The target was the large ribosomal subunit protein eL27 from Candida albicans.

Target sequence: MAKFIKSGKVAIVVRGRYAGKKVVIVKPHDEGTKSHPFPHAIVAGIERAPLKVTKKMDAKKVTKRTKVKPFVKLVNYNHLMPTRYSLDVESFKSAVTSEALEEPSQREEAKKVVKKAFEEKHQAGKNKWFFQKLHF

Starting minibinder sequence: GIREVSLSEFLRLLEKGKKKGFKVRIKALLLTFPNPDGTHLVLLLVRIKEKGKRPRKVYTNVELTKREAEDVLKEIRRYAKLKVEYPNAD

Structure prediction before any mutation:
């Protein structure tokens, strides 16, 4: 478990409010922290996946349908199952920290940074599996 | 929200929904993650849409042998359209 949980690894949450959601590991804490003394990770995920777009759609409609609703969260390793996929976190990892999650305005700023990064990757055609909705 | 249930309650909900016939549509997704000992962590997610009501979502996760997972798959297919994914497979 711990050797497969590393920064940039894509995982699925398997318990709790976000069960079934796709996340990327931003900061692993294999030994925990003082405030959370158990193996956990700070993750960034997709709460609402972008909609499909077609070649016939105009630019305004494409922009609206490619929006991503992100979340950021501290997740116990036991609630994460790593996948074979990875995603580059460099553009937002400095904003997504344990400290930011505990302060409401910093948490909102972290979400804005993640949202921008995810939307840029999706619009560039990167990480296609990550942005596909798991249908059920 | 999504609610956690046991495997037995999960299956009972599917059976109950099937008995309601055309008033209920059930979609299920199974995600499987193999462990080194040959068991699988299996995440089962289901959406239950009853006519005139908001959709309900439930999940269960369990560790199953390959044979147990196959038996669970057969049971779920009796009641729901099922998709299976292997997110950590090559």
């Amino acid at each position: 478990m711990a050797k497969f949980i590393k920064s940039g690894k894509v995982a699925i949450v398997v318990r709790g409010r976000y069960a079934g959601k796709k996340v990327v590991i931003v900061k692993p804490h294999d030994e925990g922290t003082k405030s959370h003394p158990f193996p956990h990770a700070i993750v960034a995920g997709i709460e609402r996946a972008p909609l499909k777009v077609t070649k016939k759609m105009d630019a305004k409609k494409v922009t609206k349908r490619t929006k991503v609703k992100p979340f950021v969260k501290l997740v116990n390793y036991n609630h994460l199952m790593p996948t074979r996929y990875s995603l580059d976190v460099e553009s937002f990892k400095s904003a997504v920290t344990s400290e930011a999650l505990e302060e409401p305005s910093q948490r909102e700023e972290a979400k804005k940074v993640v949202k921008k990064a995810f939307e840029e990757k999706h619009q560039a055609g990167k990480n296609k599996w990550f942005f596909q909705k798991l249908h059920f | 929200g999504i609610r956690e249930v046991s495997l037995s309650e999960f299956l009972r909900l599917l059976e109950k929904g099937k008995k309601k016939g055309f008033k209920v549509r059930i979609k299920a997704l199974l995600l499987t993650f193999p462990n080194p000992d040959g068991t699988h962590l299996v995440l089962l997610l289901v959406r239950i849409k009853e006519k005139g009501k908001r959709p309900r979502k439930v999940y269960t996760n369990v560790e199953l042998t390959k044979r147990e997972a196959e038996d669970v798959l057969k049971e779920i297919r009796r009641y729901a359209k099922l998709k299976v994914e292997y997110p950590n497979a090559d």

All structures and effects on binding described here were computed, not measured.

Step 1 combined Leu43Val in the binder's second strand with Pro87Phe and Asp90Trp in its tail. Leu43 had touched target Val14. Pro87 had rested on target Ile12, Thr83 and Trp129 and shared a backbone hydrogen bond with Arg84, which Asp90 grazed. Predicted binding was far weaker, and the starting design remained the incumbent. Val43 kept its contact, Phe87 added target Met81 and Trp90 reached Phe4, but the tail's hydrogen bonds to Arg84 disappeared. The added bulk may have displaced the backbone.

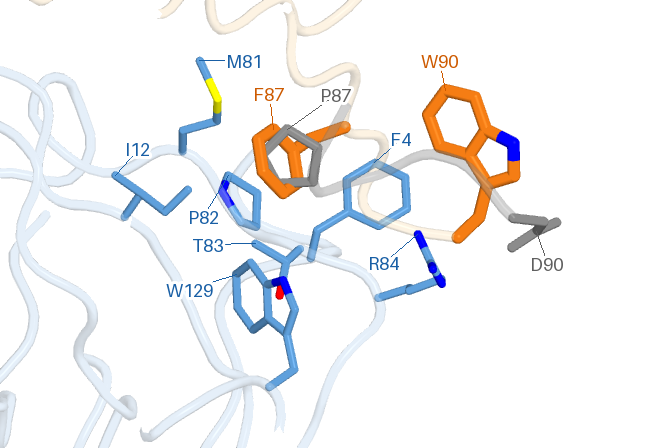
Pro87Phe and Asp90Trp, with old side chains in gray, new ones in orange and target residues, including Phe4, Met81 and Arg84, in blue. The close-ups each come from a single predicted structure, whose polar contacts are dashed; only those that persist from model to model count as bonds in the text.

Step 2 made Tyr59Trp in the third strand, where the tyrosine lay against target Arg15 and Ala19 and hydrogen-bonded to the Gly16 backbone. Predicted affinity decreased sharply. The binder could not be placed reliably, perhaps because tryptophan is larger and lacks tyrosine's hydroxyl.

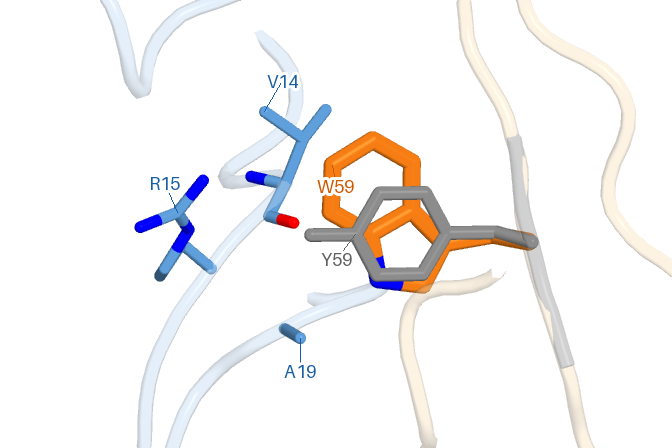
Tyr59Trp near target Val14, Arg15 and Ala19, with the old binder overlaid on the new pose.

Step 3 paired Lys27Tyr in the first strand with Asn61Val in the third. Lys27 had touched target Phe136, while Asn61 had hydrogen-bonded to target Arg15 and the Val14 backbone. This design was predicted to bind better and became the incumbent. Tyr27 covered both Leu134 and Phe136, and Val61 settled against Val14. Nonpolar contact plausibly repaid the lost hydrogen bonds, though neither edit was tested alone.

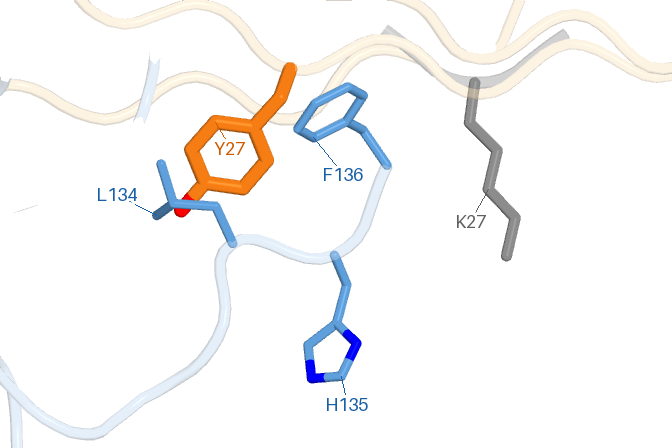
Lys27Tyr beside target Leu134, His135 and Phe136, with the old binder overlaid on the new pose.

Step 4 introduced Asn88Asp at a tail position that only brushed target Pro82, Thr83 and Arg84. Predicted binding was weaker. The aspartate stayed just as peripheral, while binder Pro87 exchanged target Trp129 for Met81. These contacts did not clearly explain the loss.

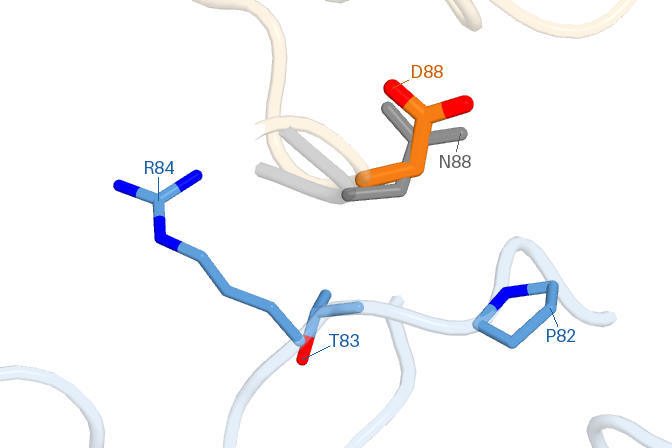
Asn88Asp beside target Pro82, Thr83 and Arg84.

Step 5 joined Val46Asp in the second strand with Val61Phe. Val46 had been at the edge of target Phe136, and Val61 against target Val14. The variant was predicted to bind much worse, and no dependable complex emerged. Aspartate is a poor strand former and phenylalanine might have crowded Val14, so either could have been responsible.

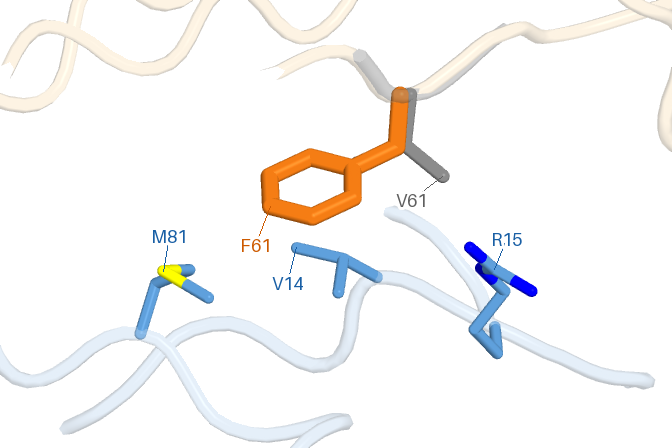
Val61Phe with target Val14, Arg15 and Met81.

Step 6 brought Arg47Lys in the second strand together with Tyr86Lys and Ala89Glu in the tail. Arg47 had leaned on target Phe136, and both tail residues had hydrogen-bonded to target Arg84 through their backbones. A large decrease in predicted affinity followed. The binder's placement was too uncertain to suggest a cause.

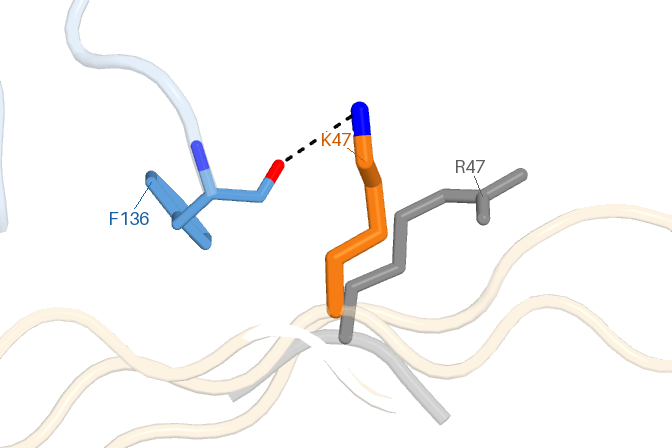
Arg47Lys next to target Phe136.

Step 7 tested Glu4Gln, in a loop where the glutamate formed a salt bridge with target Arg15. Predicted binding was much weaker. Gln4 hardly reached the arginine, and binder Val61 left target Val14. Because glutamine is nearly the same size as glutamate but neutral, the negative charge was probably what mattered.

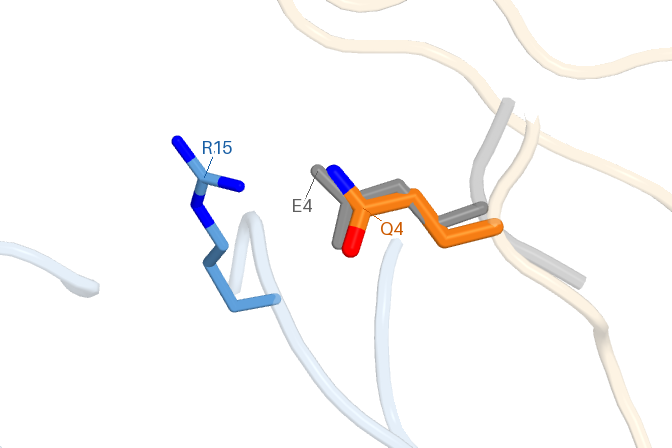
Glu4Gln next to target Arg15.

Step 8 combined Leu31Gln, in a loop touching target Met81, with Leu45Trp, on the second strand against target Phe136. Predicted affinity decreased greatly. Gln31 only skimmed Met81 and Pro82. Trp45 touched His135 as well as Phe136, but binder Tyr27 and Arg47 both lost Phe136, suggesting that the large ring displaced its neighbours.

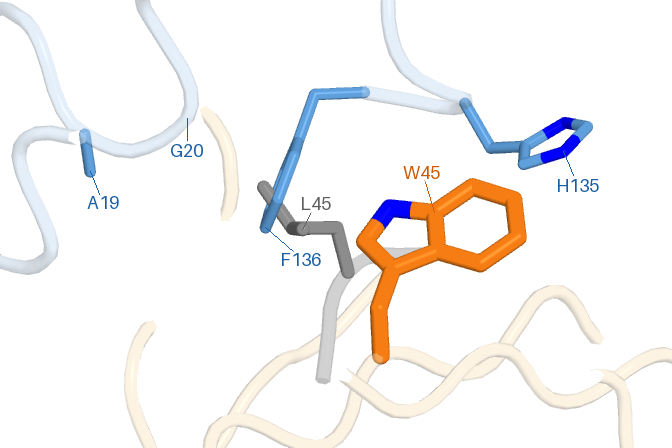
Leu45Trp among target Ala19, Gly20, His135 and Phe136.

Step 9 made Leu29Val in the first strand, where the leucine met target Ile12 and Met81. The design was predicted to bind worse. Val29 kept both partners, but binder Leu41 lost Met81 and binder Val61 lost Val14. The shorter side chain may have loosened the surrounding hydrophobic cluster.

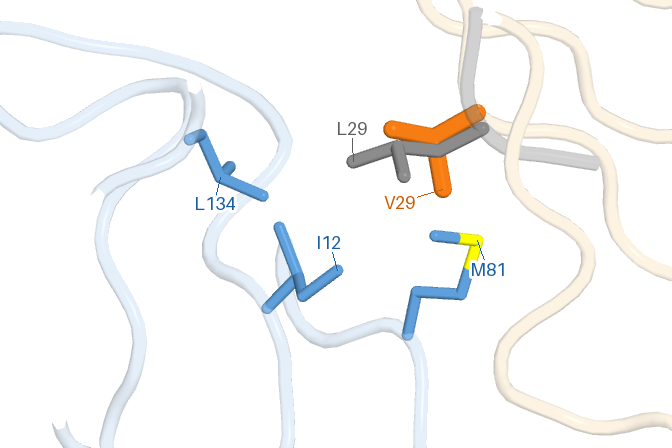
Leu29Val with target Ile12, Met81 and Leu134.

Step 10 applied Tyr27Met, Leu29Ile and Val61Glu. On the target, Tyr27 had covered Leu134 and Phe136, Leu29 had met Ile12 and Met81, and Val61 had touched Val14. Predicted binding was far weaker, with no trustworthy arrangement of the two chains. Burying a charge against Val14 could have been costly, although the other edits may have contributed.

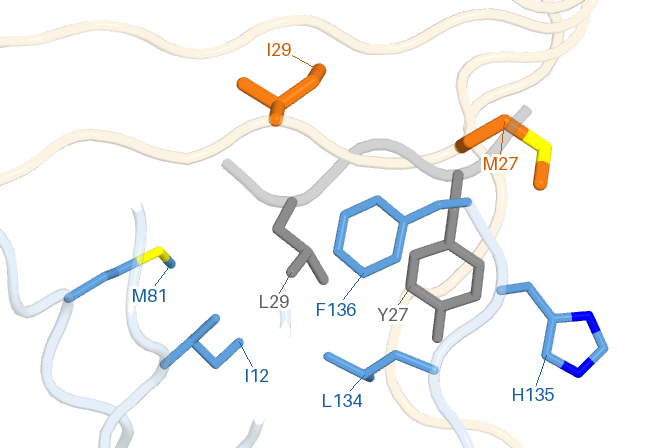
Tyr27Met and Leu29Ile near target Ile12, Met81, Leu134 and Phe136.

Step 11 comprised Tyr27Leu, Val46Ala and Val61Thr. The tyrosine had lain on target Leu134 and Phe136, Val46 had grazed Phe136, and Val61 had met target Val14. Predicted affinity decreased steeply. Thr61 kept Val14 and hydrogen-bonded to its backbone, while Ala46 made no lasting contact. Leu27 touched Leu134 and His135, but binder positions 27, 45 and 47 all lost Phe136. Uncovering that ring was a likely cost.

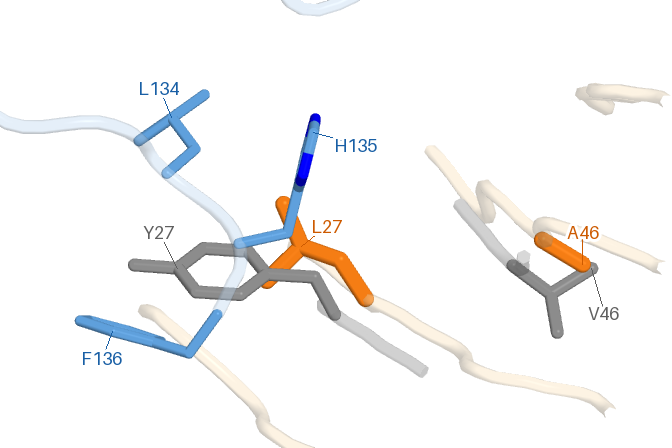
Tyr27Leu and Val46Ala with target Leu134, His135 and Phe136.

Step 12 made Lys57Leu in the third strand, Glu85Leu in the fourth and Pro87Gln in the tail. Lys57 had touched target Phe136, Glu85 had hydrogen-bonded to target Trp129, and Pro87 had engaged target Ile12, Thr83, Arg84 and Trp129. The variant was predicted to bind far worse. Its position on the target was uncertain, possibly because several supports changed at once.

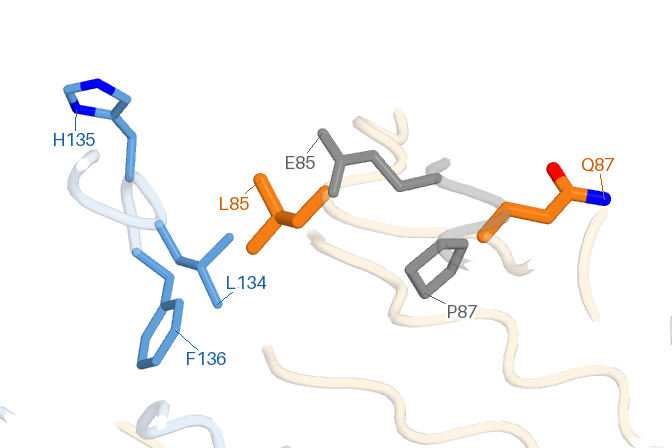
Pro87Gln and Glu85Leu, with target Leu134, His135 and Phe136 drawn and the old binder overlaid on the new pose.

Step 13 placed Ile2Trp in the opening loop, where the isoleucine touched target Phe136. Much weaker predicted binding resulted. Trp2 kept that contact, but binder Arg47 and Lys57 lost it, and Val61 left target Val14. As in step 8, a tryptophan seemed to compete for the space around Phe136.

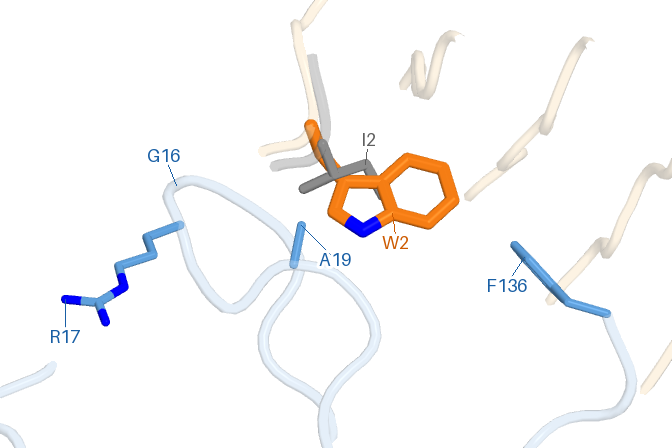
Ile2Trp with target Gly16, Arg17, Ala19 and Phe136.

Step 14 combined Ile26Ala in the first strand, Phe33Ile in the following loop and Leu41Met in the second strand. Ile26 had lacked a consistent target partner, Phe33 had brushed target Phe4, and Leu41 had bridged target Val14 and Met81. Predicted affinity increased, and this design replaced that of step 3 as the incumbent. Ile33 rested on Phe4, Met41 kept both partners, and Ala26 just reached target Phe136. A closer fit at Phe4 may have helped, but the three effects could not be separated.

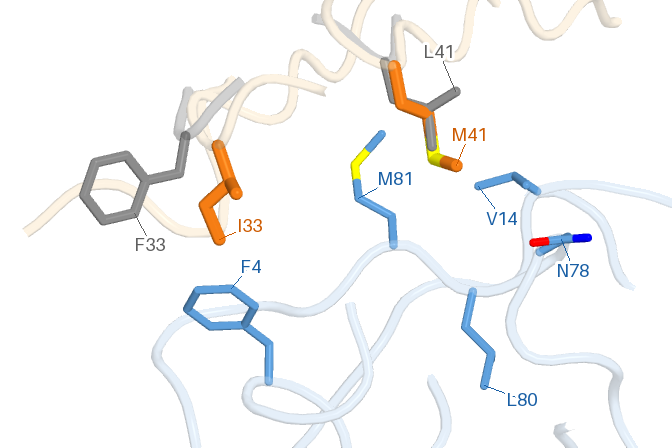
Leu41Met and Phe33Ile near target Phe4, Val14 and Met81.

Step 15 tried Tyr27Arg, Leu43Phe and Ala89Glu. Tyr27 had by then spanned target Leu134 to Phe136, Leu43 had touched target Val14, and the Ala89 backbone had hydrogen-bonded to target Arg84. Predicted binding was about the same, so the incumbent stayed. Arg27 kept the tyrosine's partners and bonded to the His135 backbone, Phe43 added target Ile12, Ala19 and Gly20, and Glu89 retained the Arg84 bond. Losses elsewhere, including binder Glu85's hold on target Trp129, may have offset these gains.

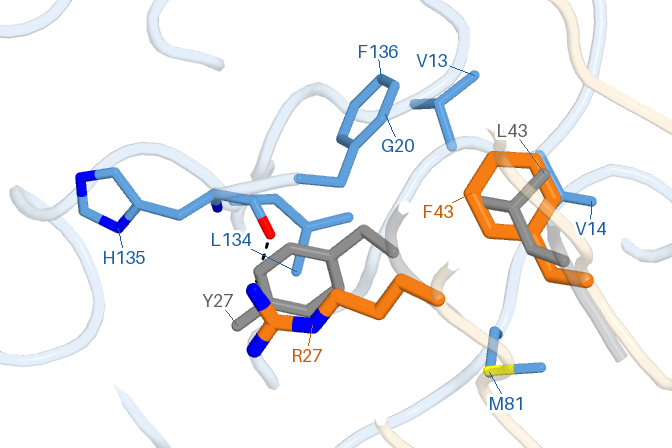
Leu43Phe and Tyr27Arg with target Val14, Gly20, His135 and Phe136.

Step 16 made Met41Leu, Asn88Asp and Ala89Pro. On the target, Met41 had touched Val14 and Met81, Asn88 had touched Thr83, and Ala89 had bonded to Arg84. Predicted affinity was essentially unchanged, and the edits were not kept. Leu41 lost Val14, but the Asp88 backbone bonded to Arg84 and Pro89 met target Phe4, Pro82 and Thr83. The tail may thus have compensated, even with the aspartate that fared poorly in step 4.

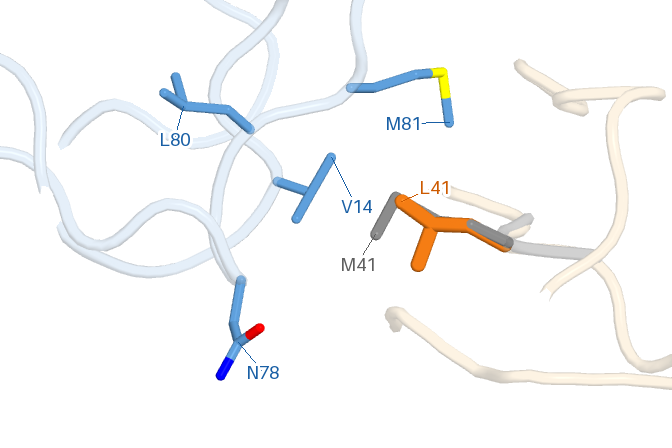
Met41Leu among target Val14, Asn78, Leu80 and Met81.

Step 17 introduced Leu31Asn, where the loop leucine touched target Met81 and Pro82. The design was predicted to bind slightly better and became the incumbent. Asn31 kept Met81, while binder Asn88 took up Pro82 and hydrogen-bonded to the target's Arg84 backbone. The smaller residue may have made room for the tail.

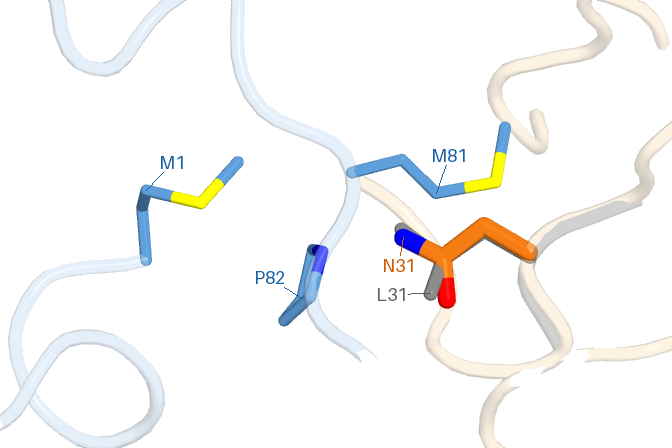
Leu31Asn with target Met1, Met81 and Pro82.

The step 17 design was the best overall, with predicted binding far stronger than at the start. It carried Ile26Ala, Lys27Tyr, Leu31Asn, Phe33Ile, Leu41Met and Asn61Val.

Final sequence: GIREVSLSEFLRLLEKGKKKGFKVRAYALLNTIPNPDGTHMVLLLVRIKEKGKRPRKVYTVVELTKREAEDVLKEIRRYAKLKVEYPNAD

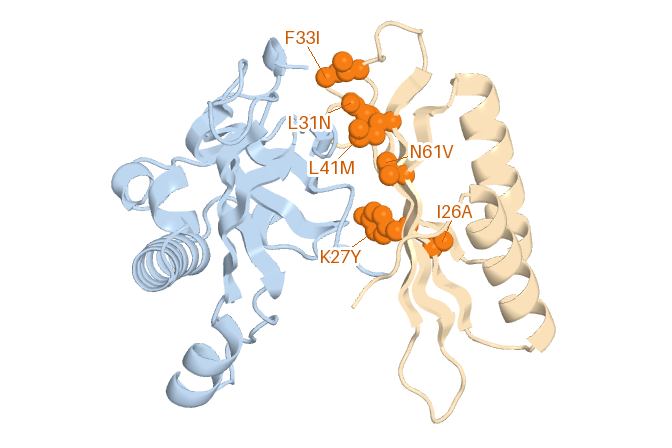
The final complex, with the target in pale blue, the binder in pale orange and side chains that differ from the start as orange spheres.

Against this target, the predictions favored a sheet presenting medium-sized nonpolar side chains to target Ile12, Val14 and Met81: leucine at binder positions 29 and 43, methionine at 41 and valine at 61. At the rim, they favored binder Ile33 against target Phe4 and, slightly, asparagine at 31. Target Phe136 was best enclosed by binder Arg25, Tyr27, Leu45, Arg47 and Lys57. Arginine at 27, leucine at 41 and phenylalanine at 43 were tolerated within combined edits.

The favored polar anchors were a negative charge at binder position 4 for target Arg15, tyrosine at 59 for the target's Gly16 backbone, and a tail around Pro87 whose backbone paired with target Arg84, with binder Glu85 reaching target Trp129. The predictions argued against tryptophan at 2 or 59, neutralizing Glu4, shortening Leu29 and introducing Asp88 alone. Less certainly, because the edits came in groups, they also disfavored tryptophan at 45, a bulky or charged residue at 61, and replacing Pro87.